# Side-chain swaps in a minibinder against a Sphingobacterium PepSY-like protein

The target was the putative beta-lactamase-inhibitor-like PepSY-like domain-containing protein from Sphingobacterium.

Target sequence: MNRKTILSACLLTLSTMGAFAQDIPQSQVPAVVVNSFQQKFPKAKGVDWELKAGLYEAEFETGLFGTDHEVWIQSNGKIVRHKEALAKNDLPKAVMAKMKRDFPGYRIEDVKRISEEQKITYAFEVKSRTEEWKLVVDPNGNVLAKRRD

Starting minibinder sequence: GIRDLLNDILDIVDDDDYDVNDDDYVFKLLDYAEDVMSAVKKQFESLSKKELKLTLKVLKKLRDVLKKIKKPSKEIKKVLKQVKRYIKVTEKAL

Here is the predicted structure of the unmutated complex.
């Protein structure tokens, strides 16, 4: 028990090392990035900033009921990716039809719309009692990525 | 409409015979919660005071049932958080 507890504490310390878990204050975000963000998302609430792999990531909410968003912005202010939480009932019909055929009886969870350079994809999980898959699909339901979760 | 949906959900969540450890029940509960929230979001500005009170009753019951799940999945925690947000917004409208 005590040796396992010490090892667990060391693993927790290692997992919190580095910038992966550390938010940064907006004062450390370049002004051009903040300005581009505020112009695109003037109604954003609860904005949290991170720096990941050279990109500034903003996590925020919009709307009365708190729709979740993530955006990735280059240091020059260019927005390169936007993930928006989506209700599964708002998925394209072609995506829903494909999922019903290929994953009968699975529940669709954690749906996001991803916008990159005008390209739209959808990311979500499909879950049964025994399996979980993470999928990325195009608007026609073609599977672009699939991995076991 | 929304009144039919809300009453159907009350029938499901007021049935004490259901087991929150039954995966089929939990999947259905999550679907109903998401359907309620979607309908409420779409119609919020047009809901009558009576519809808001019924909405609040249903949302609170959904919250209470979801809270009984002892080892909630990530999705259950997410839906519960959303239900709590909808409760707060609905209370402010009343």
């Amino acid at each position: 028990m005590n040796r396992k507890t010490i090892l667990s504490a060391c693993l927790l310390t290692l997992s919190t090392m580095g910038a992966f878990a550390q938010d940064i204050p907006q004062s450390q975000v370049p002004a051009v990035v903040v300005n581009s963000f505020q112009q695109k998302f003037p109604k954003a609430k609860g904005v949290d900033w991170e720096l990941k792999a050279g990109l500034y990531e903003a996590e925020f909410e919009t709307g009365l009921f708190g729709t979740d968003h993530e955006v990735w912005i280059q240091s020059n202010g260019k927005i390169v990716r936007h993930k928006e939480a989506l209700a599964k009932n708002d998925l394209p019909k072609a995506v829903m039809a494909k999922m019903k055929r290929d994953f009968p009886g699975y529940r669709i969870e954690d749906v996001k719309r991803i916008s990159e350079e005008q390209k739209i994809t959808y990311a979500f999980e499909v879950k049964s009692r025994t399996e979980e898959w993470k999928l990325v699909v195009d608007p026609n339901g073609n599977v672009l990525a699939k991995r076991r979760d | 409409g929304i009144r039919d949906l809300l009453n159907d959900i009350l029938d499901i969540v007021d049935d004490d015979d259901y087991d929150v450890n039954d995966d089929d029940y939990v999947f259905k509960l999550l679907d109903y919660a998401e359907d309620v929230m979607s309908a409420v979001k779409k119609q919020f500005e047009s809901l009558s005071k009576k519809e808001l009170k019924l909405t609040l009753k249903v949302l609170k019951k959904l919250r209470d049932v979801l809270k009984k799940i002892k080892k909630p999945s990530k999705e259950i925690k997410k839906v519960l958080k959303q239900v709590k947000r909808y409760i707060k917004v609905t209370e402010k409208a009343l």

All structures and outcomes described here came from calculation, and none was measured at the bench.

## F44V and E75Q

Swapping F44V and E75Q together into the starting binder greatly reduced predicted binding. F44, on helix 2, had rested against the target's L64 and F65, while E75, on helix 4, had formed a salt bridge with target R107 close to the like-charged E109. The variant could not be placed reliably on the target, so its contacts were unknown, and neither swap could be blamed alone.

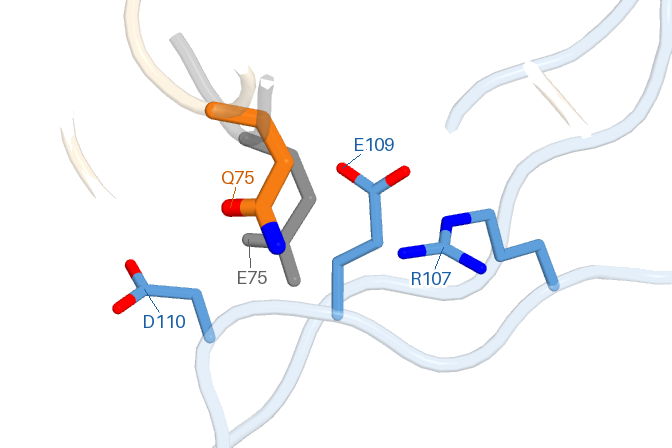
The E75Q swap, with the old side chain in gray, the new one in orange and target residues R107, E109 and D110 in blue. Throughout, dashed lines are the polar contacts of just the one model drawn; the description keeps to bonds found in a majority of the models.

## K41Q

Predicted binding was essentially unchanged by K41Q in helix 2. The lysine had lain against target F65 and hydrogen-bonded to target T67. Glutamine kept only the contact with F65, which binder V40 now also met, suggesting that the charge and the hydrogen bond were dispensable. The starting design remained the running best.

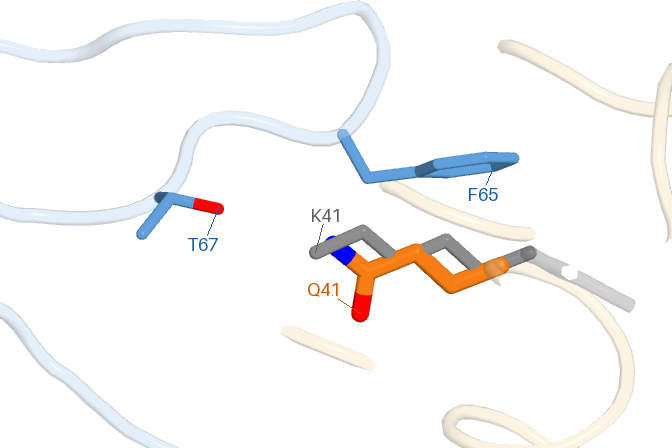
The K41Q swap beside target F65 and T67.

## E34Q

The calculation disfavored E34Q, also in helix 2. The glutamate had formed salt bridges with the target's K88 and R107, whereas glutamine only grazed target N89. Since the two side chains are similar in size, the missing negative charge was the likely cause. A new salt bridge between binder D23 and target R129 did not make up for it.

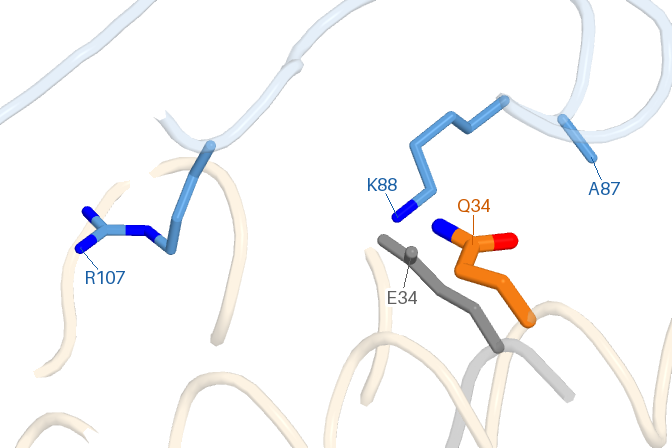
The E34Q swap with target A87, K88 and R107.

## V40L and Y86F

Combining V40L in helix 2 with Y86F in helix 4 gave a predicted loss. Leucine, like valine, only brushed target F65, and phenylalanine lay against that residue as tyrosine had. Elsewhere, binder K41 lost its hydrogen bond to target T67, but K41Q had shed the same bond without penalty. The contacts therefore left the result unexplained.

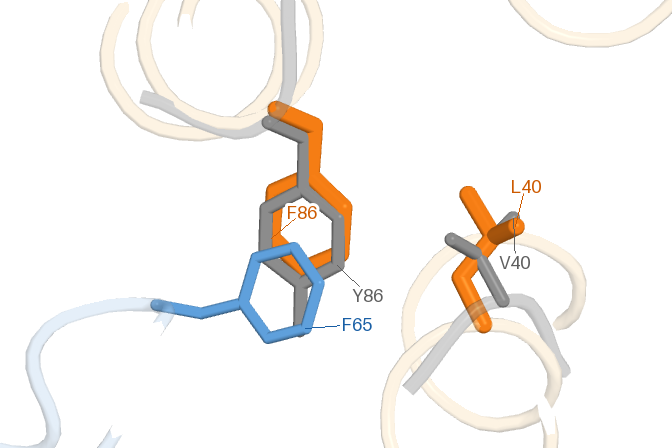
The Y86F and V40L swaps around target F65.

## E75R and V89I

The helix 4 swaps E75R and V89I were predicted to be severely damaging. Binder E75 had paired with target R107, and V89 had sat against the target's L64 and F65; afterwards no dependable bound arrangement emerged. Arginine may have been repelled by R107, or the larger isoleucine may have crowded the loop, but this design did not separate the possibilities.

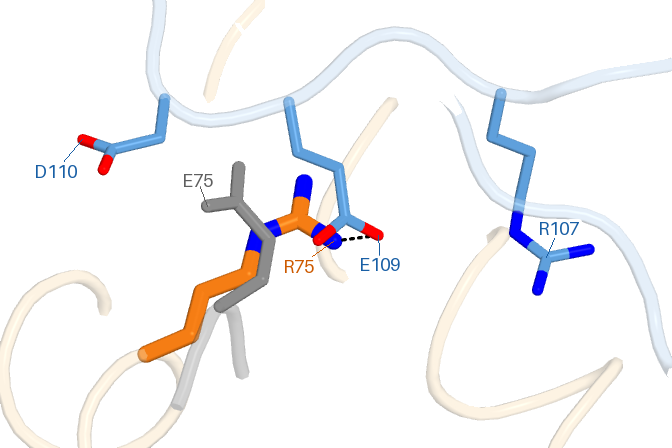
The E75R swap near target R107, E109 and D110.

## F27Q and V89M

A large predicted loss followed from F27Q in helix 2 together with V89M in helix 4. The swaps removed an aromatic ring from beside target R107 and put a longer, flexible side chain where valine had met target L64 and F65. Either could have disturbed the fit, and the modelled complex was too uncertain to show new contacts.

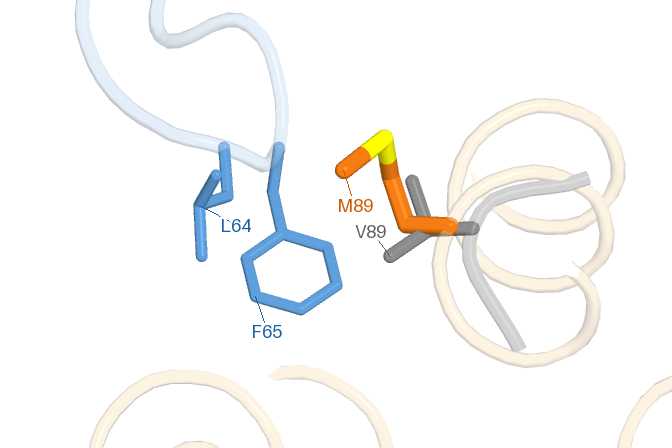
The V89M swap beside target L64 and F65.

## D23Y

Predicted binding was improved by D23Y in helix 2. The aspartate had made no lasting contact with the target. Tyrosine lay against target R129 and hydrogen-bonded to the backbone of S128 and R129, while the neighboring binder residue D24 gained a salt bridge with R129. The longer side chain, with its flat ring and polar tip, apparently extended the interface to this loop. The design became the running best, and D23Y was carried forward.

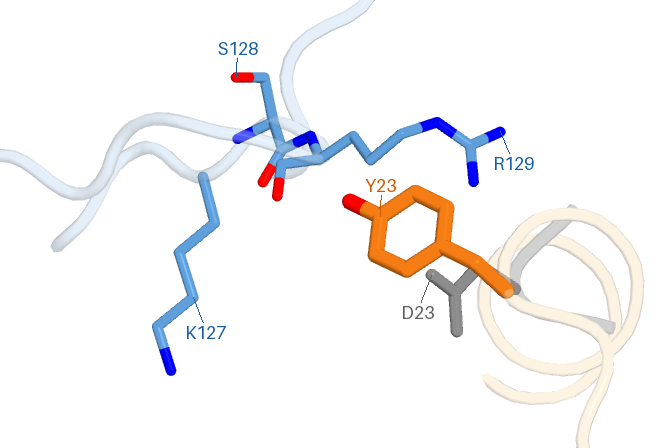
The D23Y swap with target K127, S128 and R129.

## E34W

On the new running best, E34W reduced predicted binding. Tryptophan gave up the salt bridges to target K88 and R107 and found no stable contact in return. Target R107 also lost its packing with binder L30 and its salt bridge with binder E75. A large ring seemed a poor substitute for a carboxylate at this basic patch.

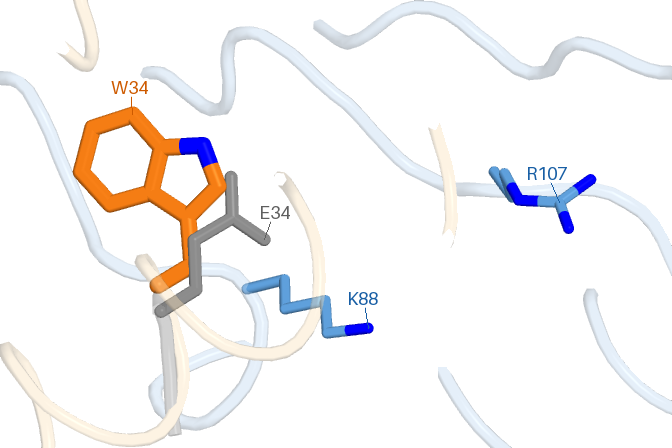
The E34W swap near target K88 and R107.

## E75Y

The single swap E75Y in helix 4 was favored by the calculation. Glutamate had bridged to target R107 but had also sat against the negatively charged target E109. Tyrosine instead lay along the target's E109 and D110, and relief from repulsion combined with a broad packing surface plausibly outweighed the lost bridge.

Elsewhere on the binder, L30 gained a backbone hydrogen bond to target R107, V40 met target F65, and Y23 settled against target S128 while losing its hydrogen bond to the R129 backbone. E75Y joined D23Y in the running best.

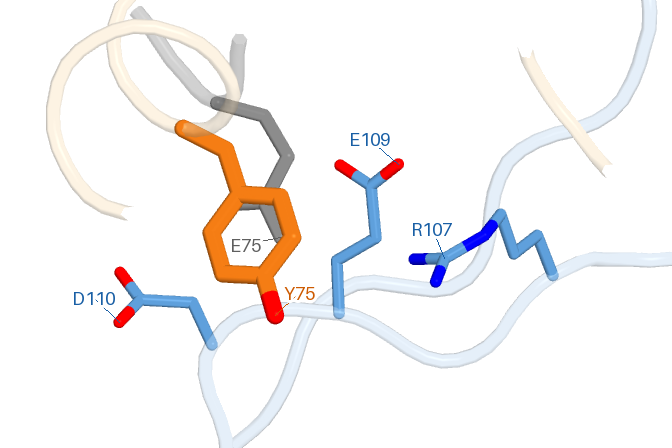
The E75Y swap with target R107, E109 and D110.

## K92N

K92N in helix 4 was predicted to be tolerated, with no clear benefit. Neither lysine nor asparagine engaged the target consistently, which fitted the neutral outcome. The swap was not retained.

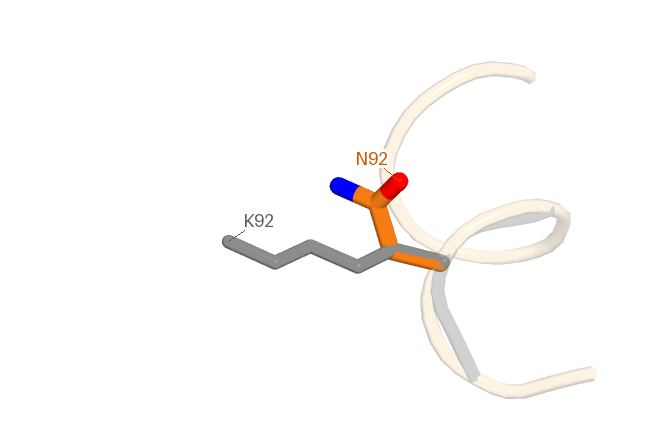
The K92N swap, with no target residue close enough to be drawn.

## R85K

The conservative swap R85K in helix 4 left predicted binding about the same. Lysine preserved the salt bridge with target E61 and the contact with target F65, but not arginine's hydrogen bond to the backbone of target L64. A positive charge on a long side chain appeared sufficient here. The running best kept its arginine.

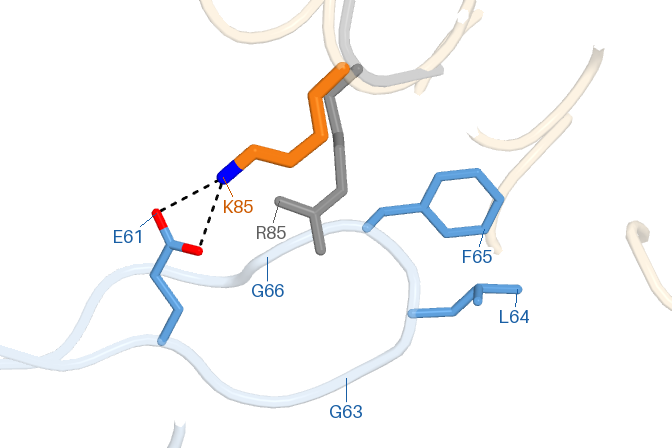
The R85K swap with target E61, L64, F65 and the flanking glycines.

## E34I

Predicted binding fell sharply with E34I. In place of the glutamate's salt bridges to target K88 and R107, isoleucine made only glancing contact with target A87 and N89. Along helix 2, binder F27 lost its contact with target Y106, and binder L30 lost its packing and backbone hydrogen bond with R107. The glutamate thus seemed to help seat this whole stretch of helix.

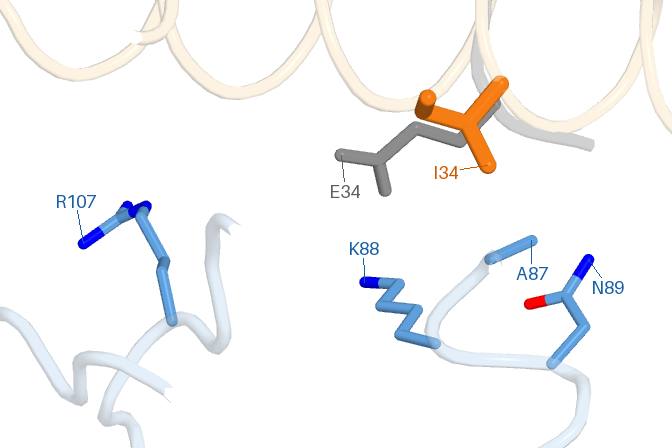
The E34I swap among target A87, K88, N89 and R107.

## I9T and Y86F

Pairing I9T in helix 1 with Y86F in helix 4 produced a predicted gain. Binder position 9 had no persistent target contact before or after, and the ring at position 86 stayed against target F65. Binder Y23 regained its hydrogen bond to the backbone of target R129, while L30 lost its backbone hydrogen bond to target R107 and V40 its packing with F65.

These small shifts did not explain the gain. Y86F had earlier been part of a disfavored design, with a different partner and background, so neither swap could be credited alone. Both were carried into the running best.

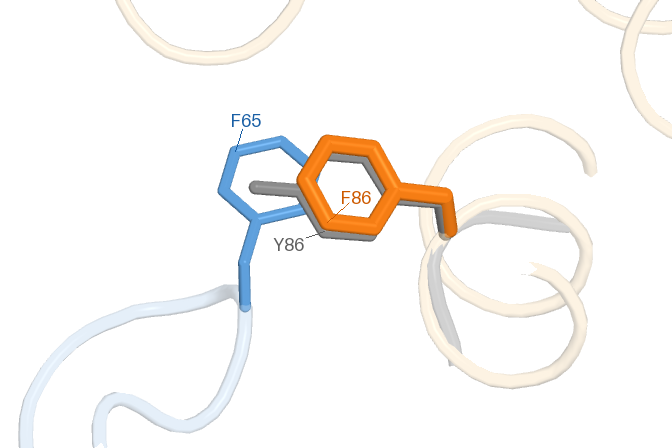
The Y86F swap beside target F65.

## D31Y

D31Y in helix 2 was predicted to be damaging. Like binder E34 one turn away, the aspartate had formed salt bridges with target K88 and R107, and tyrosine only skimmed those residues. The exchange that had helped at position 23 probably failed here because this aspartate already had charged partners to lose.

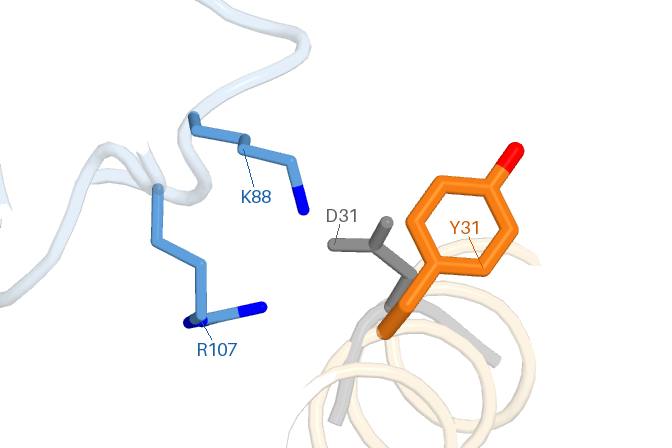
The D31Y swap near target K88 and R107.

## F27D and Y75Q

The calculation strongly disfavored F27D combined with Y75Q. In helix 2, aspartate stayed against target R107 and added a salt bridge to it, but lacked the phenylalanine's contact with target Y106. In helix 4, glutamine reached target E109 but no longer D110. The added ion pair apparently could not compensate for the lost aromatic surface, although each swap's share was unknown.

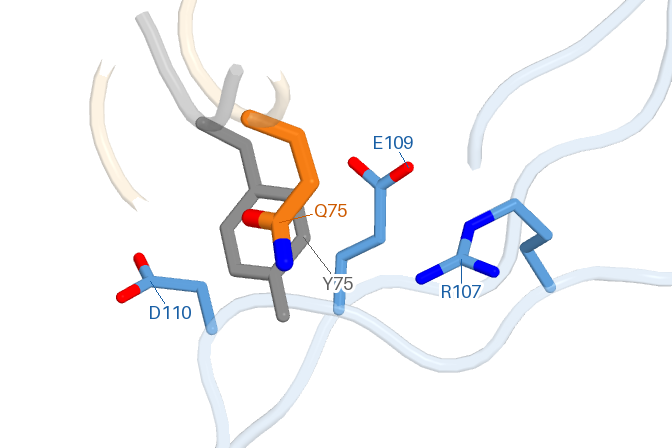
The Y75Q swap with target R107, E109 and D110.

## E34Q on a different background

Made on the running best, E34Q caused a large predicted loss. The salt bridges to target K88 and R107 disappeared, and glutamine held no regular contact of its own. R107 also lost its packing with binder L30 and its salt bridge with binder D31. It instead touched and hydrogen-bonded to binder Y23, which gave up its bond to the backbone of target R129. This rearrangement suggested that E34 helped to hold R107 among its other partners.

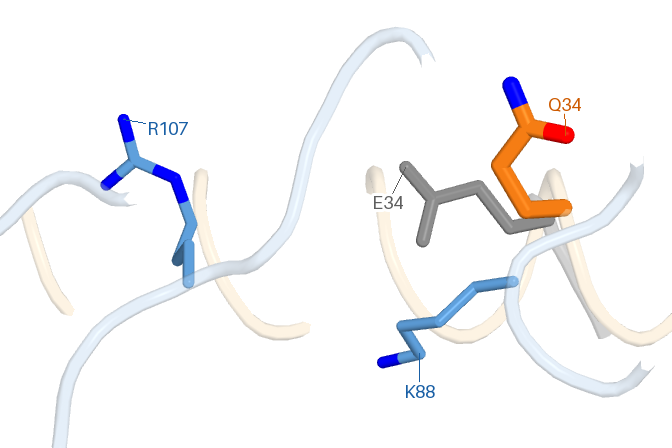
The E34Q swap near target K88 and R107.

## The best design: I9T, D23Y, E75Y and Y86F

The best design overall carried I9T, D23Y, E75Y and Y86F. Its predicted binding was greatly improved over that of the starting design, and its interface was modelled with confidence.

Final sequence: GIRDLLNDTLDIVDDDDYDVNDYDYVFKLLDYAEDVMSAVKKQFESLSKKELKLTLKVLKKLRDVLKKIKKPSKYIKKVLKQVKRFIKVTEKAL

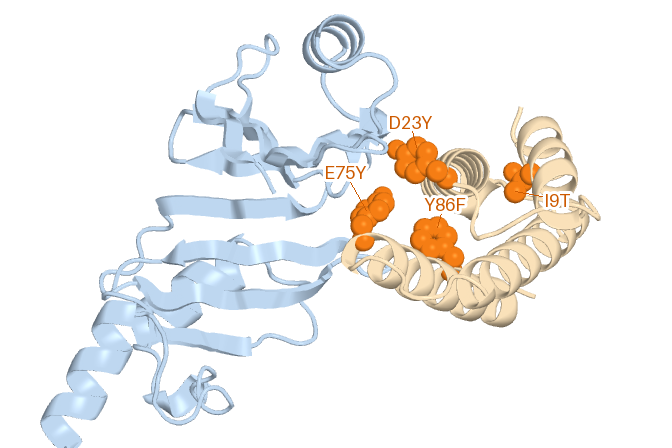
The whole final complex, with the target in pale blue, the binder in pale orange and the side chains that differ from the start as orange spheres.

## What the predictions favored against this target

The clearest preference was for acidic side chains at binder positions 31 and 34, facing the target's K88 and R107. Glutamine, tryptophan and isoleucine at 34 and tyrosine at 31 all reduced predicted binding, so uncharged replacements there were the swaps most clearly to avoid. Binder F27 and L30 supported this patch by lying against R107.

On either side, the predictions favored tyrosine over an acid. At binder position 23 it reached the target's S128 and R129, with binder D24 pairing with R129, and at position 75 it covered the target's acidic E109 and D110.

Around the target's L64 and F65, the best design offered a nonpolar surface of F44, F86 and V89, flanked by a positive residue at 85, where arginine or lysine could pair with target E61. Binder position 41 accepted glutamine, and 92 accepted asparagine. Every design that altered binder F27, F44 or V89 was strongly disfavored, so the predictions supported keeping them, with the caution that each had been changed only alongside another swap.